# Editing a nanobody against a TNase-like protein

The target is a TNase-like domain-containing protein from Gammaproteobacteria.

Target sequence: MSCAVFACVRPESETFGQVAVSQVVGIYDGDSITVTIDAWPGVIGQAIGVRVAGIDTPEIRAQCPQEKKRALAARLFTRRAVTQANSVTLMNIKRDKYFRLLADVCVDDRSLGALLVAQGLAVRYQGGKKISWCP

Starting nanobody, numbered sequentially rather than by an antibody scheme: EVQLVESGGGVVQPGGSLRLSCAASGFTIDDYFMSWVRQAPGKGPEWVSSIIPDDDFTLYADSVKGRFTISRDNSKNTLYLQMNSLRPEDTALYYCAKEPLGPDDTGYSSQGTLVTVSS

Folding the sequences together gives this model.
């Protein structure tokens, strides 16, 4: 049986369940971090950006003081969550249009996105109109 | 000179309560995110709670939510942690921290007060 068109080796990344983060190298804001994944080829896994899937956090560069304070709180929360975790894992990984990953981020088996939402530091978001954090 | 001096630690039985205080000098606590952090023997630091300036927005670790309450008294420049329904796993050195808000801001942590929850 010859299926050369379908017999190309499918990349393992097509159906990734999860991958361990080797190092968190930076936190830009509550829903955006930079990580290194040693299990991946260096050109891909070194210092790659990750956007936390399915949520939106306030913007660091927001004009109104309330949104800026909430953005800083979200960034602080994310920093504490990832630095105290024994393990950080990415799940349901997709690429977005900015050469970064869109993923569920798990800190010690807890969803970072769900933690942020429970704290009032993020809202569920699927790509539509963003909410206002300002009065 | 920035200082954070905590008090209120001690030994308490399971189910009991303690109130920790953290008196600040050299800065105004209402200008900063203030946190409580704990470190159990042989373990790394665990963030417990934070309070955001100006609007009393509070954050809690899941392990303490519903049992612990962070608050501040700006007239006394003092941060508090009310700890209720204490469990043996709450045993730790508790300290307060002034959180850095940007790259040019230096954080500061107090030395800690021991809380032991034991029969």
């Amino acid at each position: 049986m010859s299926c050369a068109v379908f017999a190309c080796v499918r990349p393992e990344s097509e159906t990734f369940g999860q991958v361990a983060v080797s190092q968190v190298v930076g936190i830009y804001d509550g829903d955006s971090i930079t990580v290194t994944i040693d299990a991946w080829p260096g050109v891909i896994g070194q210092a790659i950006g990750v956007r936390v899937a399915g949520i939106d956090t306030p913007e660091i560069r927001a004009q109104c003081p309330q949104e800026k304070k909430r953005a800083l709180a979200a960034r602080l929360f994310t920093r504490r969550a990832v630095t105290q975790a024994n393990s950080v894992t990415l799940m349901n990984i997709k690429r977005d249009k900015y050469f970064r990953l869109l993923a569920d981020v798990c800190v010690d088996d807890r969803s970072l996105g769900a933690l942020l939402v429970a704290q009032g530091l993020a809202v569920r978001y699927q790509g539509g109109k963003k909410i206002s954090w300002c009065p | 000179e920035v200082q954070l001096v905590e008090s209120g630690g001690g030994v308490v039985q399971p189910g009991g309560s303690l109130r920790l205080s953290c008196a600040a000098s050299g800065f105004t606590i209402d200008d900063y995110f203030m946190s409580w952090v704990r470190q159990a023997p042989g373990k790394g630091p665990e963030w417990v709670s934070s309070i955001i300036p100006d609007d009393d927005f509070t954050l809690y670790a899941d392990s303490v939510k519903g049992r612990f309450t962070i608050s501040r008294d700006n007239s006394k420049n003092t941060l508090y942690l009310q700890m209720n329904s204490l469990r043996p796993e709450d045993t730790a050195l508790y300290y307060c921290a002034k959180e850095p808000l940007g790259p040019d801001d230096t954080g500061y942590s107090s030395q800690g007060t021991l809380v032991t929850v034991s029969s």

Every structure and binding outcome here is a computed prediction, with no measurement behind it.

## 1. L59Q+E99L+L101G

The starting nanobody is the first template. Its L59 rests against the target's Q119 and L121, its E99 touches L76 and forms a salt bridge with R80, and its L101 makes a backbone hydrogen bond to R75.

If L59Q+E99L+L101G is introduced, binding is predicted to weaken sharply. The mutant cannot be placed reliably on the target. Losing a charge pair and a hydrophobic contact may hurt, as may a floppier loop, but the three effects cannot be separated.

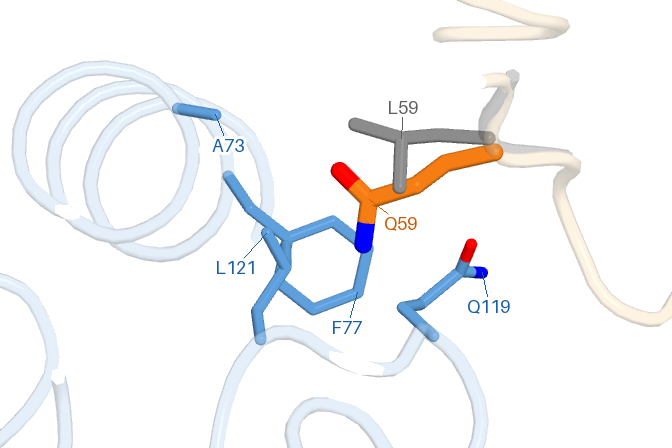
L59Q overlaid on the template's pose near target A73, F77, Q119 and L121, with the old side chain gray, the new one orange and target residues blue. Each close-up shows one of several predicted models, with close polar atoms joined by dashes; the text follows the consensus of the predictions, so the two can differ.

## 2. I52D

The binder's I52 sits against A73, on a target helix. Once I52D is introduced, the nanobody is expected to become a much weaker binder.

No dependable binding position emerges. In this template, aspartate probably gives up a nonpolar contact without gaining enough in return.

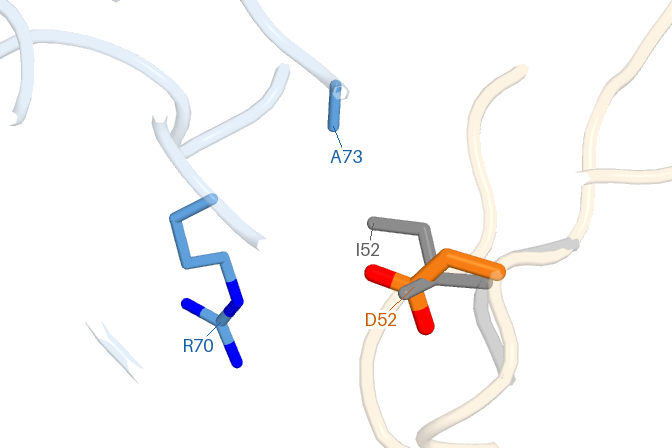
I52D overlaid on the template's pose, beside target R70 and A73.

## 3. I29L+F33Y+L101S

In the binder, I29 has no lasting target contact, F33 covers the target's L72, A73 and L76, and L101 makes its backbone bond to R75.

The modelled complex bearing I29L+F33Y+L101S is likely far looser than with the template, and its geometry is uncertain. Tyrosine's hydroxyl may suit the nonpolar patch poorly, though either other edit could be responsible.

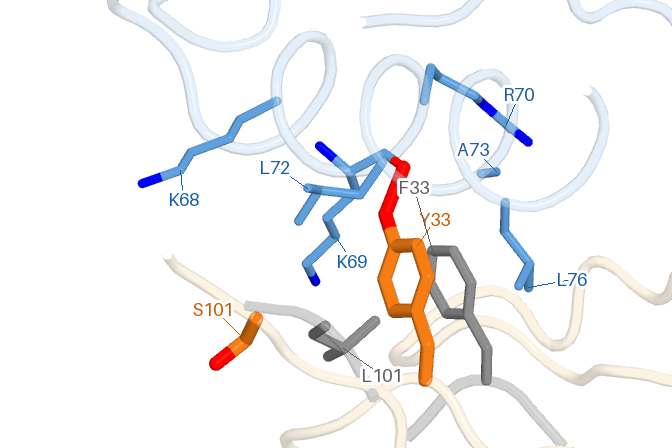
F33Y and L101S, with target K68, K69, R70, L72, A73 and L76.

## 4. F57Q

The binder's F57 lies against the target's R70, G120 and L121. The sequence containing F57Q is predicted to bind much more loosely.

It has no convincing docked arrangement. A flexible, polar glutamine is probably a poor substitute for a flat ring that can cover both leucine and the hydrocarbon stem of arginine.

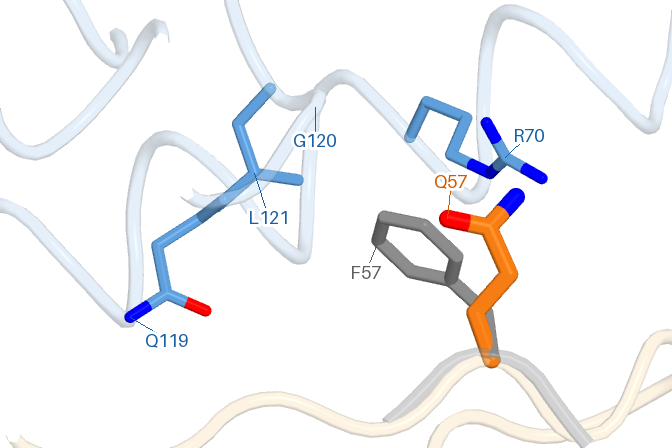
F57Q overlaid on the template's pose, near target R70, Q119, G120 and L121.

## 5. F33A

This edit removes the binder ring that covers the target's L72, A73 and L76. Predicted affinity with F33A is improved, and this mutant becomes the template.

A33 only grazes L76, but the binder's S50 now settles against that leucine too. The smaller side chain may let its neighbors fit more closely around the helix.

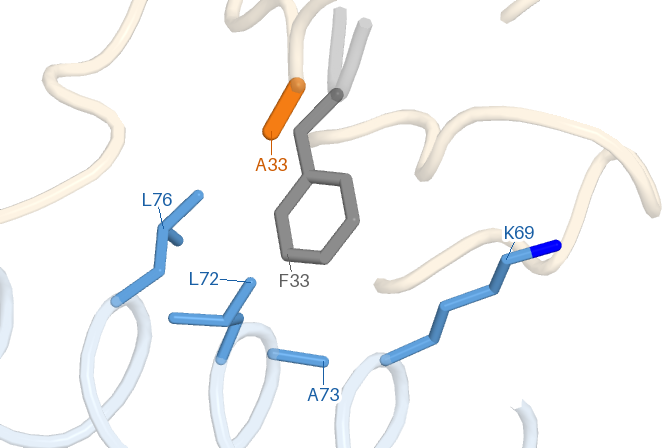
F33A, with target K69, L72, A73 and L76.

## 6. A33D+E99Y+G102D

The template's A33 and G102 brush the target's L76 and R75, respectively. Its E99 touches L76 and pairs with both R79 and R80. If A33D+E99Y+G102D is introduced, binding is expected to weaken.

The nanobody docks differently. D33 touches target G26 and hydrogen-bonds to the backbone of I27, Y99 meets target V25, T34 and A47, and D102 has no stable partner. Losing the arginine pairing while putting a charge beside L76 plausibly disfavors the original site.

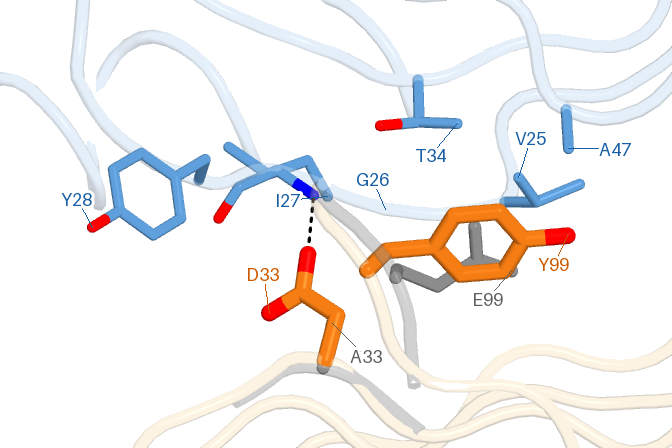
E99Y and A33D near target V25, G26, I27, Y28, T34 and A47, with the template overlaid on the new pose.

## 7. I52D

In the A33 template, the binder's I52 still contacts target A73. Once I52D is introduced, the nanobody becomes a far weaker binder in the prediction.

Its placement is unresolved. Evidently, making room at binder position 33 is not enough to accommodate the aspartate.

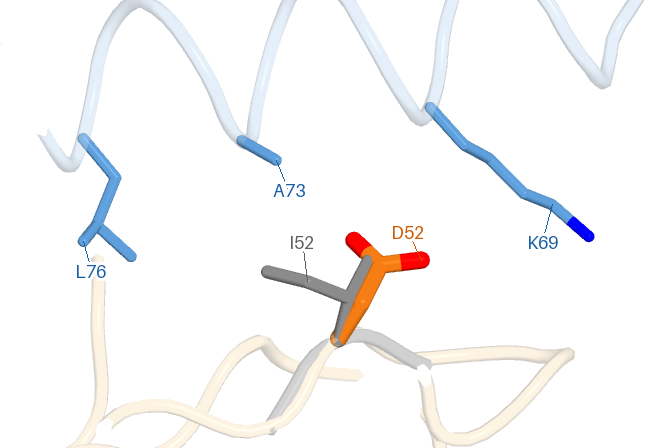
I52D overlaid on the template's pose, near target K69, A73 and L76.

## 8. D54L

The binder's D54 lies against target K69 and forms a salt bridge with it. The computed complex bearing D54L is likely much looser than with the template.

No trustworthy interface appears. Leucine cannot balance the lysine's positive charge, which suggests that the acid matters here.

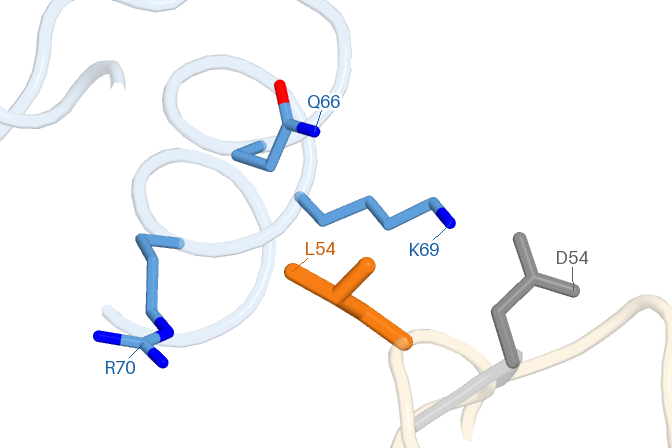
D54L overlaid on the template's pose, near target Q66, K69 and R70.

## 9. I52D+T106V

The binder's I52 touches target A73, while its T106 has no regular partner. The sequence containing I52D+T106V is predicted to bind far more loosely.

Its position on the target is uncertain. I52D alone behaves the same way in this template, so the valine offers no apparent rescue.

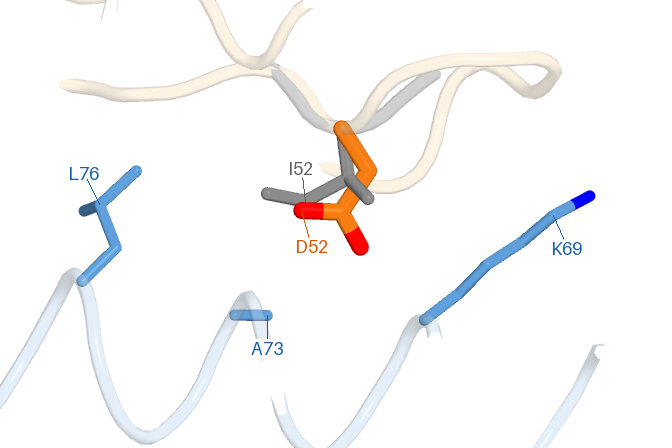
I52D overlaid on the template's pose, with target K69, A73 and L76.

## 10. I29F+G107E

Neither I29 nor G107 of the binder makes a persistent target contact. Computed affinity with I29F+G107E is improved, and both edits join A33 in the template.

E107 forms salt bridges with the target's R79 and R80, which already engage binder E99. The binder's L59 also trades target Q119 for A73. F29 still makes no lasting contact, so the added charge pairing is the likelier explanation, although neither edit is tested alone.

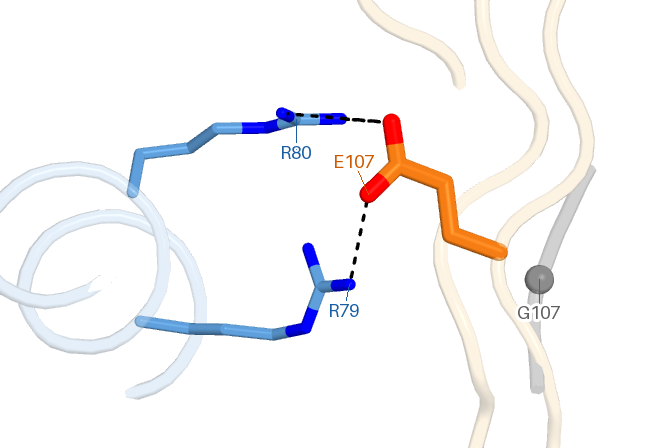
G107E beside target R79 and R80, with the previous template overlaid on the new pose.

## 11. I52D

With F29 and E107 in the template, this edit replaces the binder isoleucine facing target A73. If I52D is introduced, predicted binding weakens greatly.

The model offers no reliable complex. The extra salt bridges at the arginines apparently do not offset this substitution by themselves.

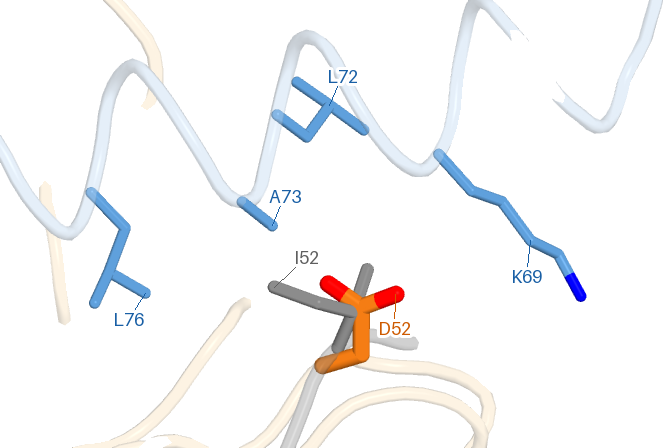
I52D, with target K69, L72, A73 and L76.

## 12. D30N+I52D

The binder's D30 has no consistent target contact, and its I52 faces target A73. Once D30N+I52D is introduced, the nanobody is predicted to be a much weaker binder.

The docking is again unsettled. These edits together preserve the binder's net charge, so excess overall negative charge is unlikely to be the whole problem.

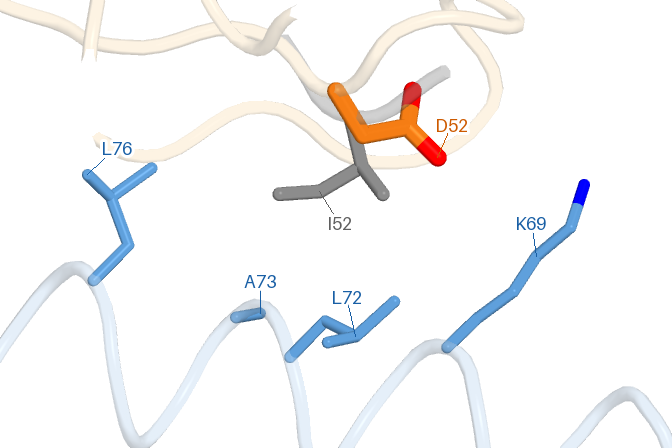
I52D in the double mutant, near target K69, L72, A73 and L76.

## 13. D55Y+E107A

The binder's D55 skims target K69, while its E107 pairs with R79 and R80. The modelled complex bearing D55Y+E107A is likely far looser than with the template.

No clear binding mode remains. Removing E107's salt bridges is a natural suspect, but swapping an acid for a bulky ring near K69 could also contribute.

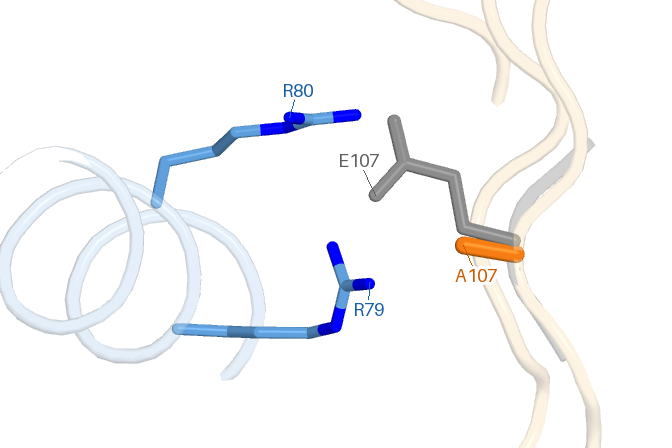
E107A overlaid on the template's pose, beside target R79 and R80.

## 14. A33G+E99Q+P103I

The binder's A33 and P103 lightly contact target L76 and R75, respectively, and its E99 touches L76 and bridges to R79 and R80. The sequence containing A33G+E99Q+P103I is expected to bind much more loosely.

Its contacts cannot be assigned with confidence. Glutamine keeps glutamate's shape but lacks the charge, and adding a glycine while removing a proline may also loosen the loops.

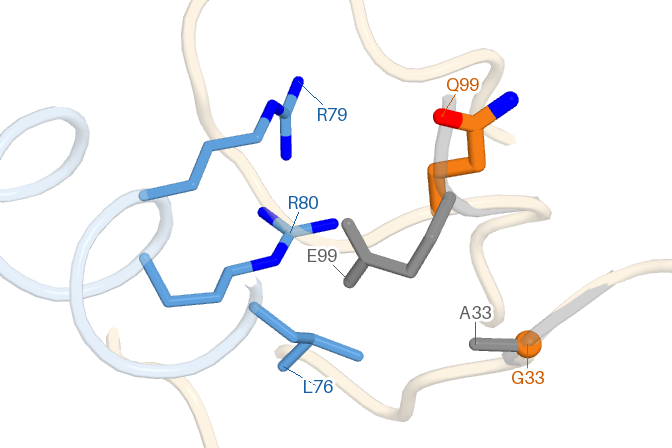
E99Q and A33G overlaid on the template's pose, near target L76, R79 and R80.

## 15. A33F

This edit restores the binder's original ring where A33 just reaches target L76. Predicted affinity with A33F is essentially unaltered, so the template keeps alanine.

F33 again covers the target's L72, A73 and L76, while binder L59 loses A73. The gain and loss may cancel. Since alanine is favored in mutant 5, the ring's value seems to depend on the surrounding sequence.

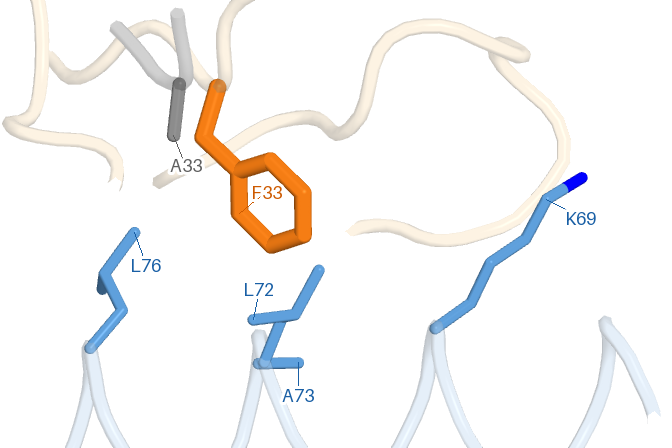
A33F, with target K69, L72, A73 and L76.

## 16. D30N+A33F+I52D

In the template, D30 has no stable partner, A33 grazes target L76, and I52 rests on target A73. If D30N+A33F+I52D is introduced, binding is predicted to improve, and all three edits are kept.

F33 covers the target's L72, A73 and L76, and D52 forms a salt bridge with target K69. Binder D54 regains its own bridge to that lysine, L59 loses A73, and N30 remains unengaged.

The edits appear to depend on one another. Mutant 12 differs only in lacking F33 and fares far worse, yet the ring alone changes little in mutant 15. Perhaps F33 takes over the nonpolar contact with A73, leaving D52 free to pair with K69. Mutant 2 also has F33 and D52 and fares poorly, however, so at least one of F29, N30 and E107 seems necessary too.

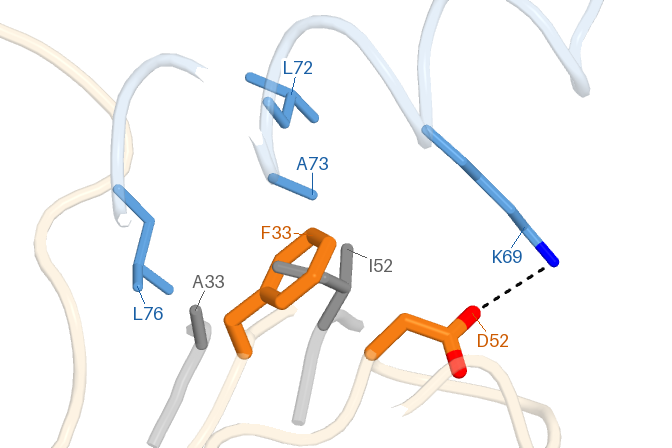
A33F and I52D, with target K69, L72, A73 and L76.

## The final design

Mutant 16 is the best overall and differs from the start by I29F+D30N+I52D+G107E. Its predicted binding is far better than the starting nanobody's, though confidence in the modelled interface is only moderate.

Final sequence: EVQLVESGGGVVQPGGSLRLSCAASGFTFNDYFMSWVRQAPGKGPEWVSSIDPDDDFTLYADSVKGRFTISRDNSKNTLYLQMNSLRPEDTALYYCAKEPLGPDDTEYSSQGTLVTVSS

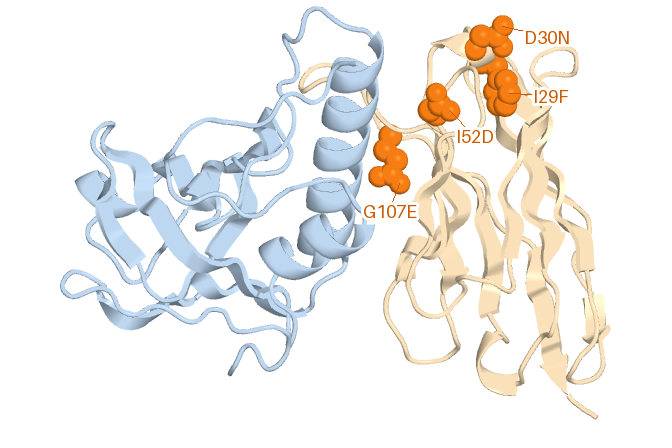
The final complex, with the target pale blue, the binder pale orange and side chains that differ from the start as orange spheres.

## What this target wants

The predictions favor a binder that covers the nonpolar middle of a target helix and brings acids to the basic residues on either side. Glutamates at binder positions 99 and 107 pair with the target's R79 and R80, while aspartates at 52 and 54 pair with its K69.

Between them, binder F33 covers target L72, A73 and L76, with the small S50 alongside. Alanine also serves at 33 while position 52 is isoleucine. The favored design keeps further hydrophobic side chains: F57 against target R70 and A73, L59 against target L121, and W47 against target F77 and R80. Backbone hydrogen bonds link binder W47, Y60 and L101 to target Q84, Q119 and R75, respectively.

The predictions argue against glutamine at binder position 57 and leucine at 54. They also disfavor removing the acids at 99 or 107, although that evidence comes from combined edits. Avoid treating I52D as a standalone edit: it is favored only in the design that also carries F33, F29, N30 and E107.